# Walking through nanobody substitutions against a CoA-binding protein

The target was a bacterial CoA-binding protein.

Target sequence: MPRGNNQKSPSSWSNPGLIREILEESRTVAVVGLSDKTFRPSHDVARFLIEHGYHVVGVNPNVDEILGAICYPTLAEVPEPIDVVCVFRRPEAVDAVVSEVIRLKIPYLWLQIGVVDEAAAQRAHEAGVKVVMNRCMKLELERQ

Starting nanobody: EVQLVESGGGLVQAGGSLRLSCVASGITVSNADLAWYRQPPGNERDWVATIYRGKTYYADSVKGRFTVSRDNAKNTLYLQMNSLEPEDTATYYCWDDDLWIWGQGTLVTVSS

In silico complex, binder last:
Amino acid sequence: MPRGNNQKSPSSWSNPGLIREILEESRTVAVVGLSDKTFRPSHDVARFLIEHGYHVVGVNPNVDEILGAICYPTLAEVPEPIDVVCVFRRPEAVDAVVSEVIRLKIPYLWLQIGVVDEAAAQRAHEAGVKVVMNRCMKLELERQ
Amino acid sequence: EVQLVESGGGLVQAGGSLRLSCVASGITVSNADLAWYRQPPGNERDWVATIYRGKTYYADSVKGRFTVSRDNAKNTLYLQMNSLEPEDTATYYCWDDDLWIWGQGTLVTVSS
Repeated sequence: MPRGNNQKSPSSWSNPGLIREILEESRTVAVVGLSDKTFRPSHDVARFLIEHGYHVVGVNPNVDEILGAICYPTLAEVPEPIDVVCVFRRPEAVDAVVSEVIRLKIPYLWLQIGVVDEAAAQRAHEAGVKVVMNRCMKLELERQ
Repeated sequence: EVQLVESGGGLVQAGGSLRLSCVASGITVSNADLAWYRQPPGNERDWVATIYRGKTYYADSVKGRFTVSRDNAKNTLYLQMNSLEPEDTATYYCWDDDLWIWGQGTLVTVSS
């Protein structure tokens, strides 16, 4: 959802063109904080992404498999290229995820609703990572 | 440093009750998404109960017998276990689902 014109990128982390680009160009989505509990938003969004043809992998040190998606303890242990990292963690974890995204040269970072860290998002942007923040991949897909 | 410390385990006869405590430091229990898990001897950890966004959720095997609660003044999560069965024998762990931190566990043994 766009914001006022005088608050554009990078301070506008909801650019509609970028949102569409990520949703159309991505095949492999790494869901950081994917939960096996059906009442958690990460579970619902991952199910939706799988149902809509995305290849989902999870990052959760407590579970090996969720919704048929293989889960790895860390982002670095995912043994395949990742197009977008979709984050369902507390904001305090975002900076560490950004460091891994940069190091692994992952092109897209999607911070889900409530996952807000402006400084970390800015750091990712300055490193060339294309960032969407405080948006839901499921809701944005439904609007396409 | 965030720590979760469980206590209240022990030996109890079938049909009995125990209350487990999980004392948190470095986080505020009222704002945390916390869960109880248990690991029966020789088995994997199984989910028991969760408090998430003010709501409580239970595994089918414990519904109606176990109750999660918290005391914000003591920064403590509780698991009240009633009508205990030998199958409830396990080491019980407190888990923070946002920070991915385990406590050290407390052993519950239910004898027949």

Every structure and outcome here came from computational prediction, not from an assay.

## Step 1

Following D33→Y + D96→E + L99→W in the binder, predicted binding was reduced. These substitutions enlarded one side chain in the CDR1 loop and two in CDR3. Neither design could be placed reliably on the target, so no contacts explained the decline. The starting nanobody remained the template, the best design so far on which the next step was built.

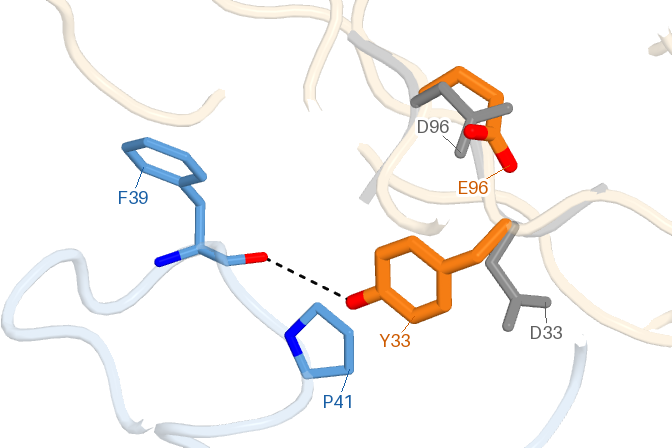
D33→Y + D96→E near target F39 and P41, with the old binder laid onto the new pose (old side chains gray, new ones orange, target residues blue). Dashes in these pictures mark polar contacts in a single prediction; the discussion ignores those that don't recur across predictions.

## Step 2

In the modelled complex, D97→E was an affinity-enhancing change. The binder now had a credible pose, in which E97 of CDR3 lay against target R40. Glutamate keeps aspartate's negative charge but is one methylene longer, and that reach probably suited the positive arginine. The variant became the template.

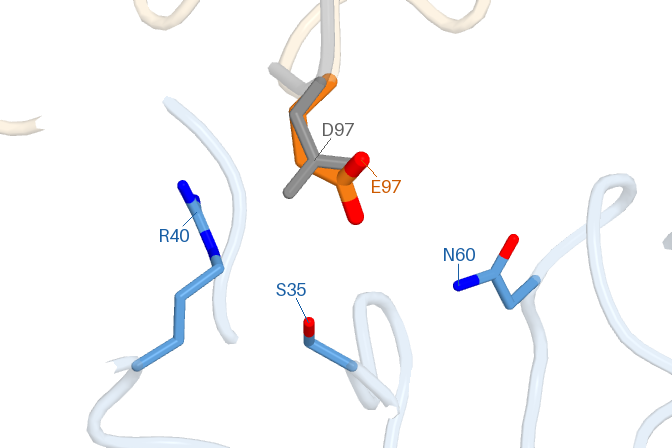
D97→E with target S35, R40 and N60.

## Step 3

With Y52→F + L99→G engineered into it, the binder was predicted to be a tighter partner. In CDR2, F52 rested against target F39, R40 and P41 just as tyrosine had, so these contacts needed no hydroxyl. Binder L99 had only grazed target R89, and G99 grazed both R89 and R90.

Nearby, binder D96 gained a salt bridge to target R90. Glycine's flexibility may have let CDR3 settle into this pairing, although neither substitution was tried alone. Both were carried forward.

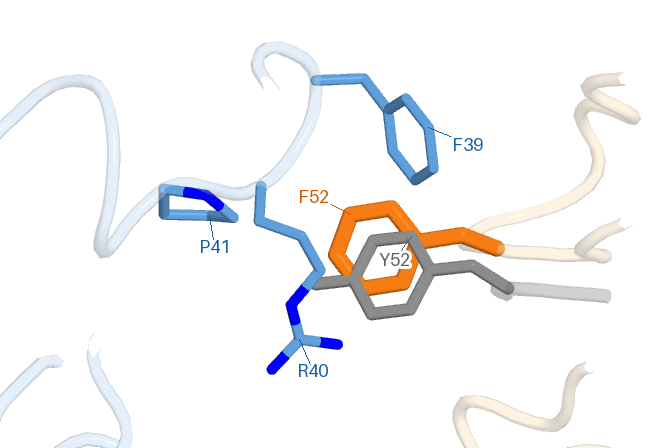
Y52→F with target F39, R40 and P41.

## Step 4

After F52→Y + E97→D + D98→Y, the binder was expected to hold the target far more loosely than the template did. Two substitutions restored starting residues. The third removed binder D98, which had formed a salt bridge with target R40, made a backbone hydrogen bond with R89 and leaned on R90.

Losing one acid and shortening its neighbour plausibly spoiled the fit to these arginines, but the variant had no dependable pose in which to check. The template was kept.

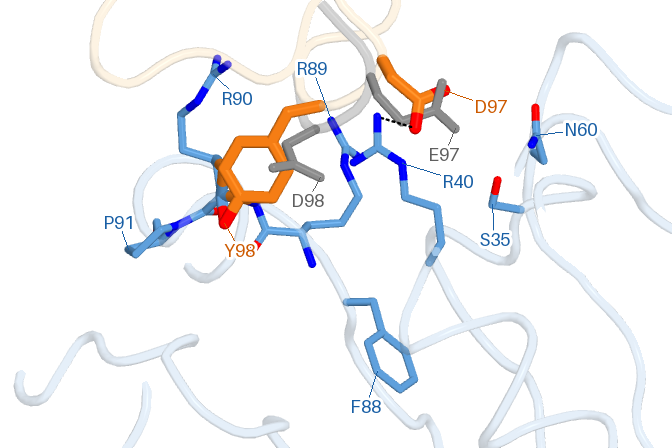
D98→Y + E97→D amid target residues including S35, R40, R89 and R90.

## Step 5

K55→R made predicted binding essentially no different. Neither lysine nor arginine at this CDR2 position touched the target consistently, and the exchange preserved the positive charge. The template retained K55.

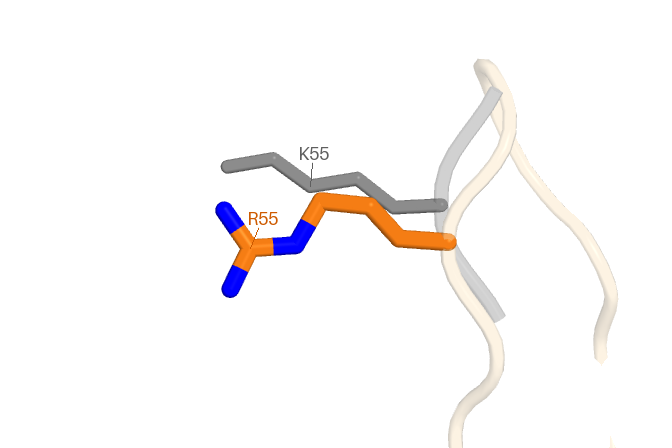
K55→R, with no target residue near enough to be drawn.

## Step 6

Following F52→E + R53→G + W100→R, computed binding fell sharply. In the template, W100 of CDR3 had spread its ring across target V59, N60, P61 and R89. Binder F52 had covered target F39, R40 and P41, whereas binder R53 had merely brushed that proline.

The variant's placement was uncertain. Trading two aromatic rings for charged groups probably cost packing, and the new arginine may have repelled target R89. The template stood.

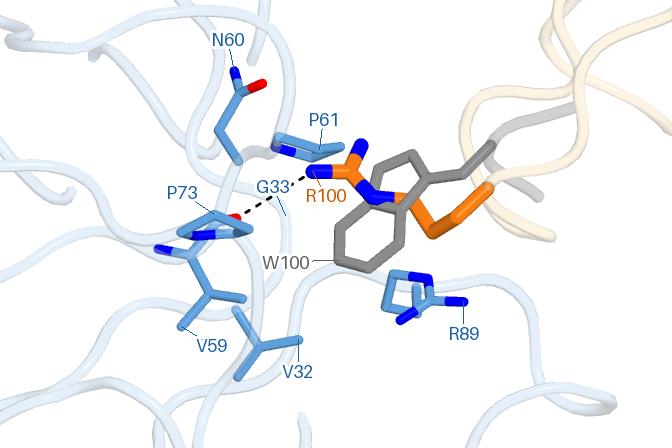
W100→R amid target residues including V59, N60, P61 and R89.

## Step 7

For the binder in complex with the target, T50→R + R53→V + D98→T was modelled as a strongly affinity-reducing change. Binder T50, in CDR2, had sat against target F39, where a long, positive side chain might have been hard to accommodate. Binder R53 had little contact to lose, but threonine at 98 could not preserve the salt bridge to target R40. No trustworthy pose emerged, the three effects could not be separated, and none of the substitutions was kept.

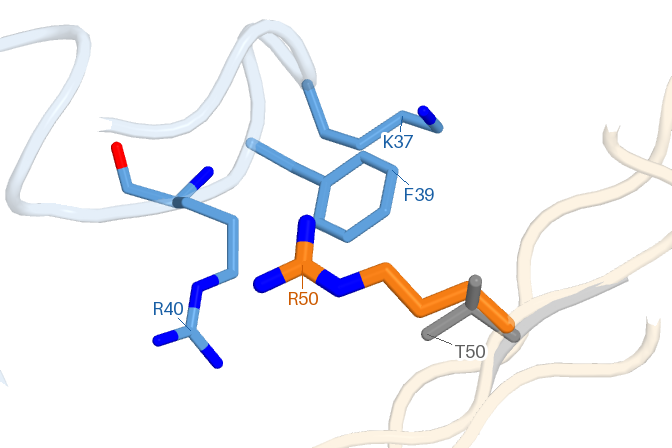
T50→R near target K37, F39 and R40, with the variant laid onto the earlier design's pose.

## Step 8

Once F52→D + G99→H + W100→E were introduced, the target was predicted to find the binder a much looser partner. Acids might seem a natural match for an arginine-rich surface, but binder F52 and W100 had also covered nonpolar target residues such as F39, V59 and P61. A carboxylate is costly to strip of water and offers little packing surface. Histidine may also have crowded the loop beside target R89, though the variant's pose was unresolved. The template was unchanged.

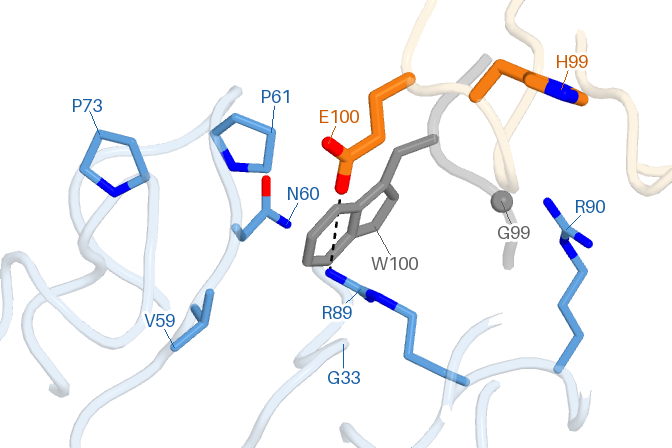
W100→E + G99→H amid target residues including V59, P61, R89 and R90.

## Step 9

After F52→T + D98→L, the binder's modelled grip was far looser than the template's. Threonine offered less surface than phenylalanine to target F39, R40 and P41, and leucine had no charge to pair with R40. The pose became unreliable even with binder W100 intact, suggesting that the tryptophan could not hold the interface alone. Both substitutions were dropped.

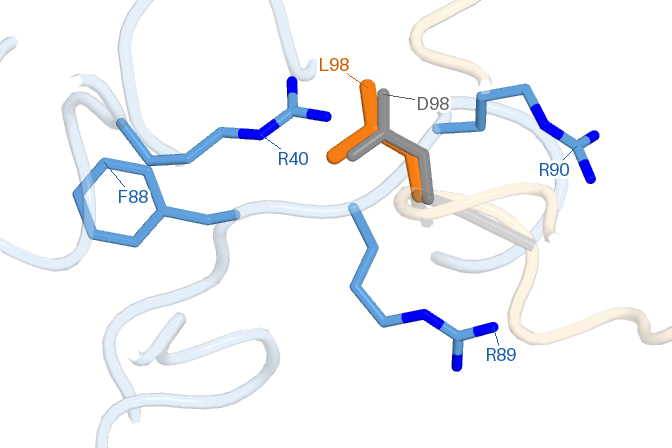
D98→L with target R40, F88, R89 and R90.

## Step 10

F52→Y + G99→F + W100→E made predicted binding much weaker. The variant had no well-defined pose. Tyrosine at binder position 52 had been compatible with one in step 2, so the CDR3 substitutions were the likelier cause. A new ring at 99 apparently could not make up for the one lost at 100, which had lain on target V59, N60, P61 and R89. The template stayed in place.

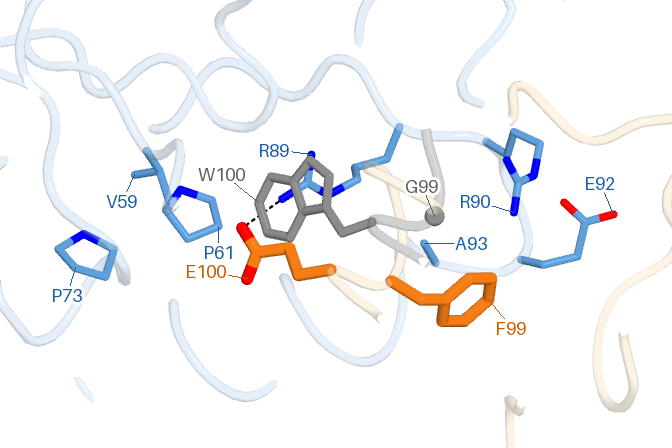
W100→E + G99→F amid target residues including V59, P61, R89 and R90.

## Step 11

Following Y57→V, binding was predicted to be reduced. Both side chains at this CDR2 position touched target F39. Valine presumably covered less of that ring in this setting, although the unchanged contact partner left the reason open. The template kept Y57.

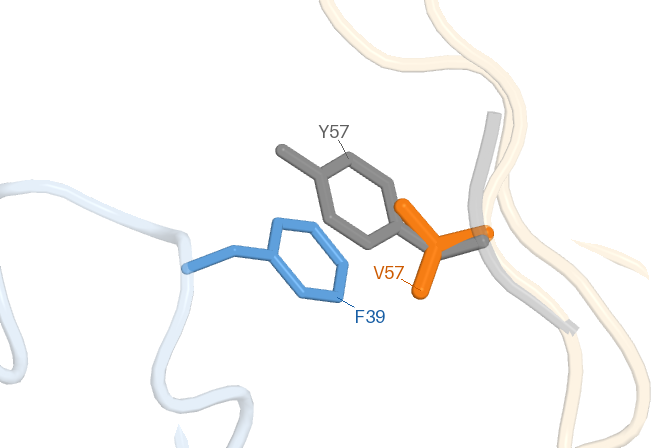
Y57→V with target F39.

## Step 12

The D33→E + F52→D + W100→R variant was, by prediction, a severely affinity-reducing change. Binder D33 had formed a salt bridge with target R40, which glutamate could in principle have maintained. The more probable damage was the loss of both aromatic rings, as in steps 6 and 8, and again the binder could not be positioned with confidence. The variant was discarded.

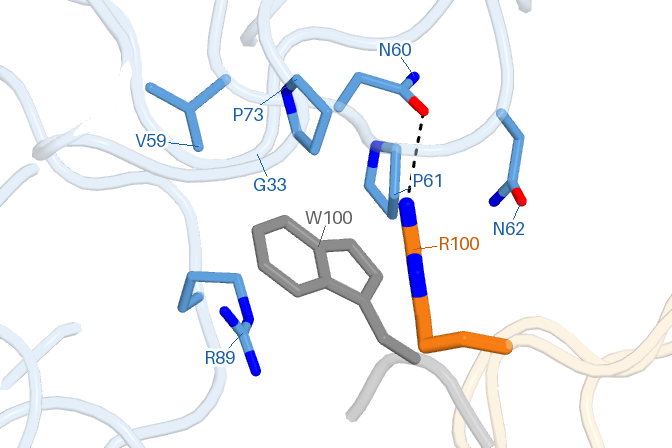
W100→R amid target residues including V59, P61, N62 and R89.

## Step 13

After D33→S + K55→R + Y57→V, the binder was predicted to hold the target far more tightly than the template did. Binder S33 still touched target R40, though without the salt bridge. Binder R55 now lay against target F39, and binder V57 reached target K37 as well as F39.

Contacts shifted elsewhere too. Binder T50 moved from target F39 to K37, binder W95 met target P61, and binder E97 gained a hydrogen bond to target S35. In exchange, binder Y37 lost its hydrogen bond to target K37, and binder F52 left target P41.

Alone, K55→R had been neutral and Y57→V harmful, so the gain came from D33→S or from the combination. Perhaps the smaller side chains let the binder reseat itself. All three entered the template.

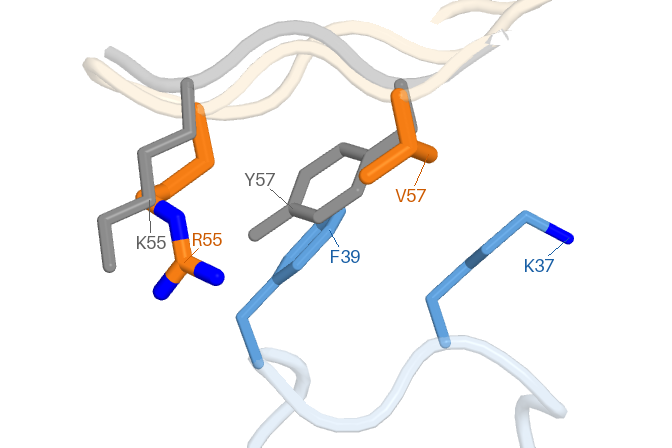
Y57→V + K55→R with target K37 and F39, the old binder laid onto the new pose.

## Step 14

I27→L + S33→A + R53→Q made computed binding stronger. In CDR1, L27 lay against target R90 and A33 against target R40, as their predecessors had. Binder position 53 made no lasting contact before or after.

The contacts therefore did not explain the gain. A subtly better fit was possible, as was a benefit from shedding a positive charge near a basic surface. This variant became the template.

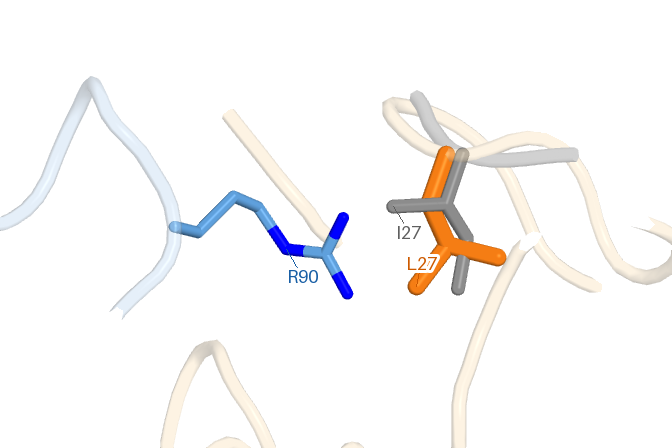
I27→L with target R90.

## Step 15

Following G26→N + E97→R + G99→R, predicted binding was greatly reduced. Binder G26, in CDR1, had made no consistent contact. Binder E97, despite lying near the like-charged target D36, had formed a hydrogen bond to target S35 and a salt bridge to R40. Binder G99 had made a backbone hydrogen bond with target R89.

The two new arginines probably repelled the target's own, and replacing glycines may have strained the loops, but no reliable pose remained to show this. The template was retained.

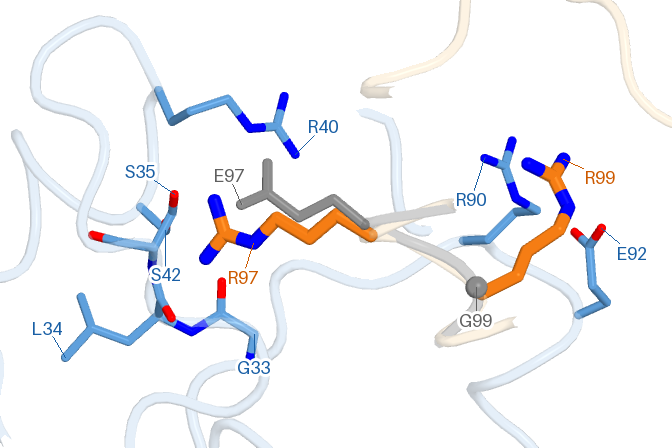
E97→R + G99→R near target residues including S35, R40 and R90, with the variant laid onto the earlier design's pose.

## The final design

The best design came from step 14 and was predicted to bind far better than the start, with a confidently modelled interface. It carried I27→L + D33→A + Y52→F + R53→Q + K55→R + Y57→V + D97→E + L99→G.

Final sequence: EVQLVESGGGLVQAGGSLRLSCVASGLTVSNAALAWYRQPPGNERDWVATIFQGRTVYADSVKGRFTVSRDNAKNTLYLQMNSLEPEDTATYYCWDEDGWIWGQGTLVTVSS

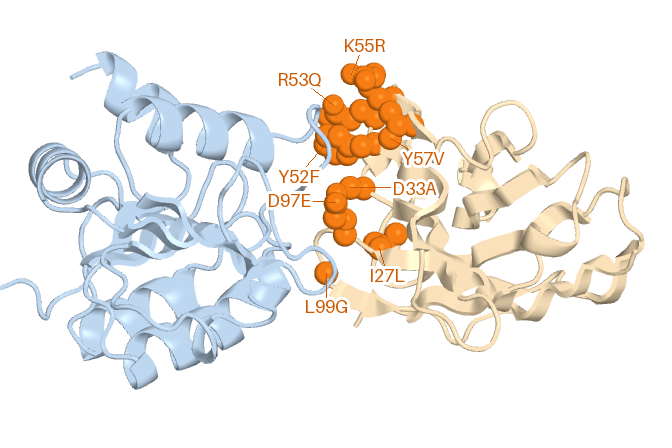
The whole final complex, with the target pale blue, the binder pale orange and side chains that differ from the start as orange spheres.

## What this target wants from a binder

The predictions favored an acidic CDR3 facing the target's arginines: binder D96 paired with target R90, and binder E97 and D98 with target R40. Glutamate over aspartate at 97 was the only gain traced to a single substitution. Next along the loop, the preferred designs had glycine at 99 and tryptophan at 100, whose ring covered target V32, V59, P61 and R89. Binder W95 and framework W102 extended this packing to target N62.

In CDR2, they favored an aromatic residue at 52 against target F39 and R40. Binder R55 and V57 also met target F39, while binder W47, T50 and V57 gathered around target K37. The substitutions at 55 and 57 appeared in improved designs only alongside a small, neutral residue at binder position 33. Binder L27 supplied a nonpolar contact with target R90.

The predictions disfavored variants that put charges at binder positions 52 or 100, removed the acid at 98, or placed arginines at 97 and 99. Those substitutions always came with others, so the safest reading is to preserve the acidic loop and the aromatic packing together.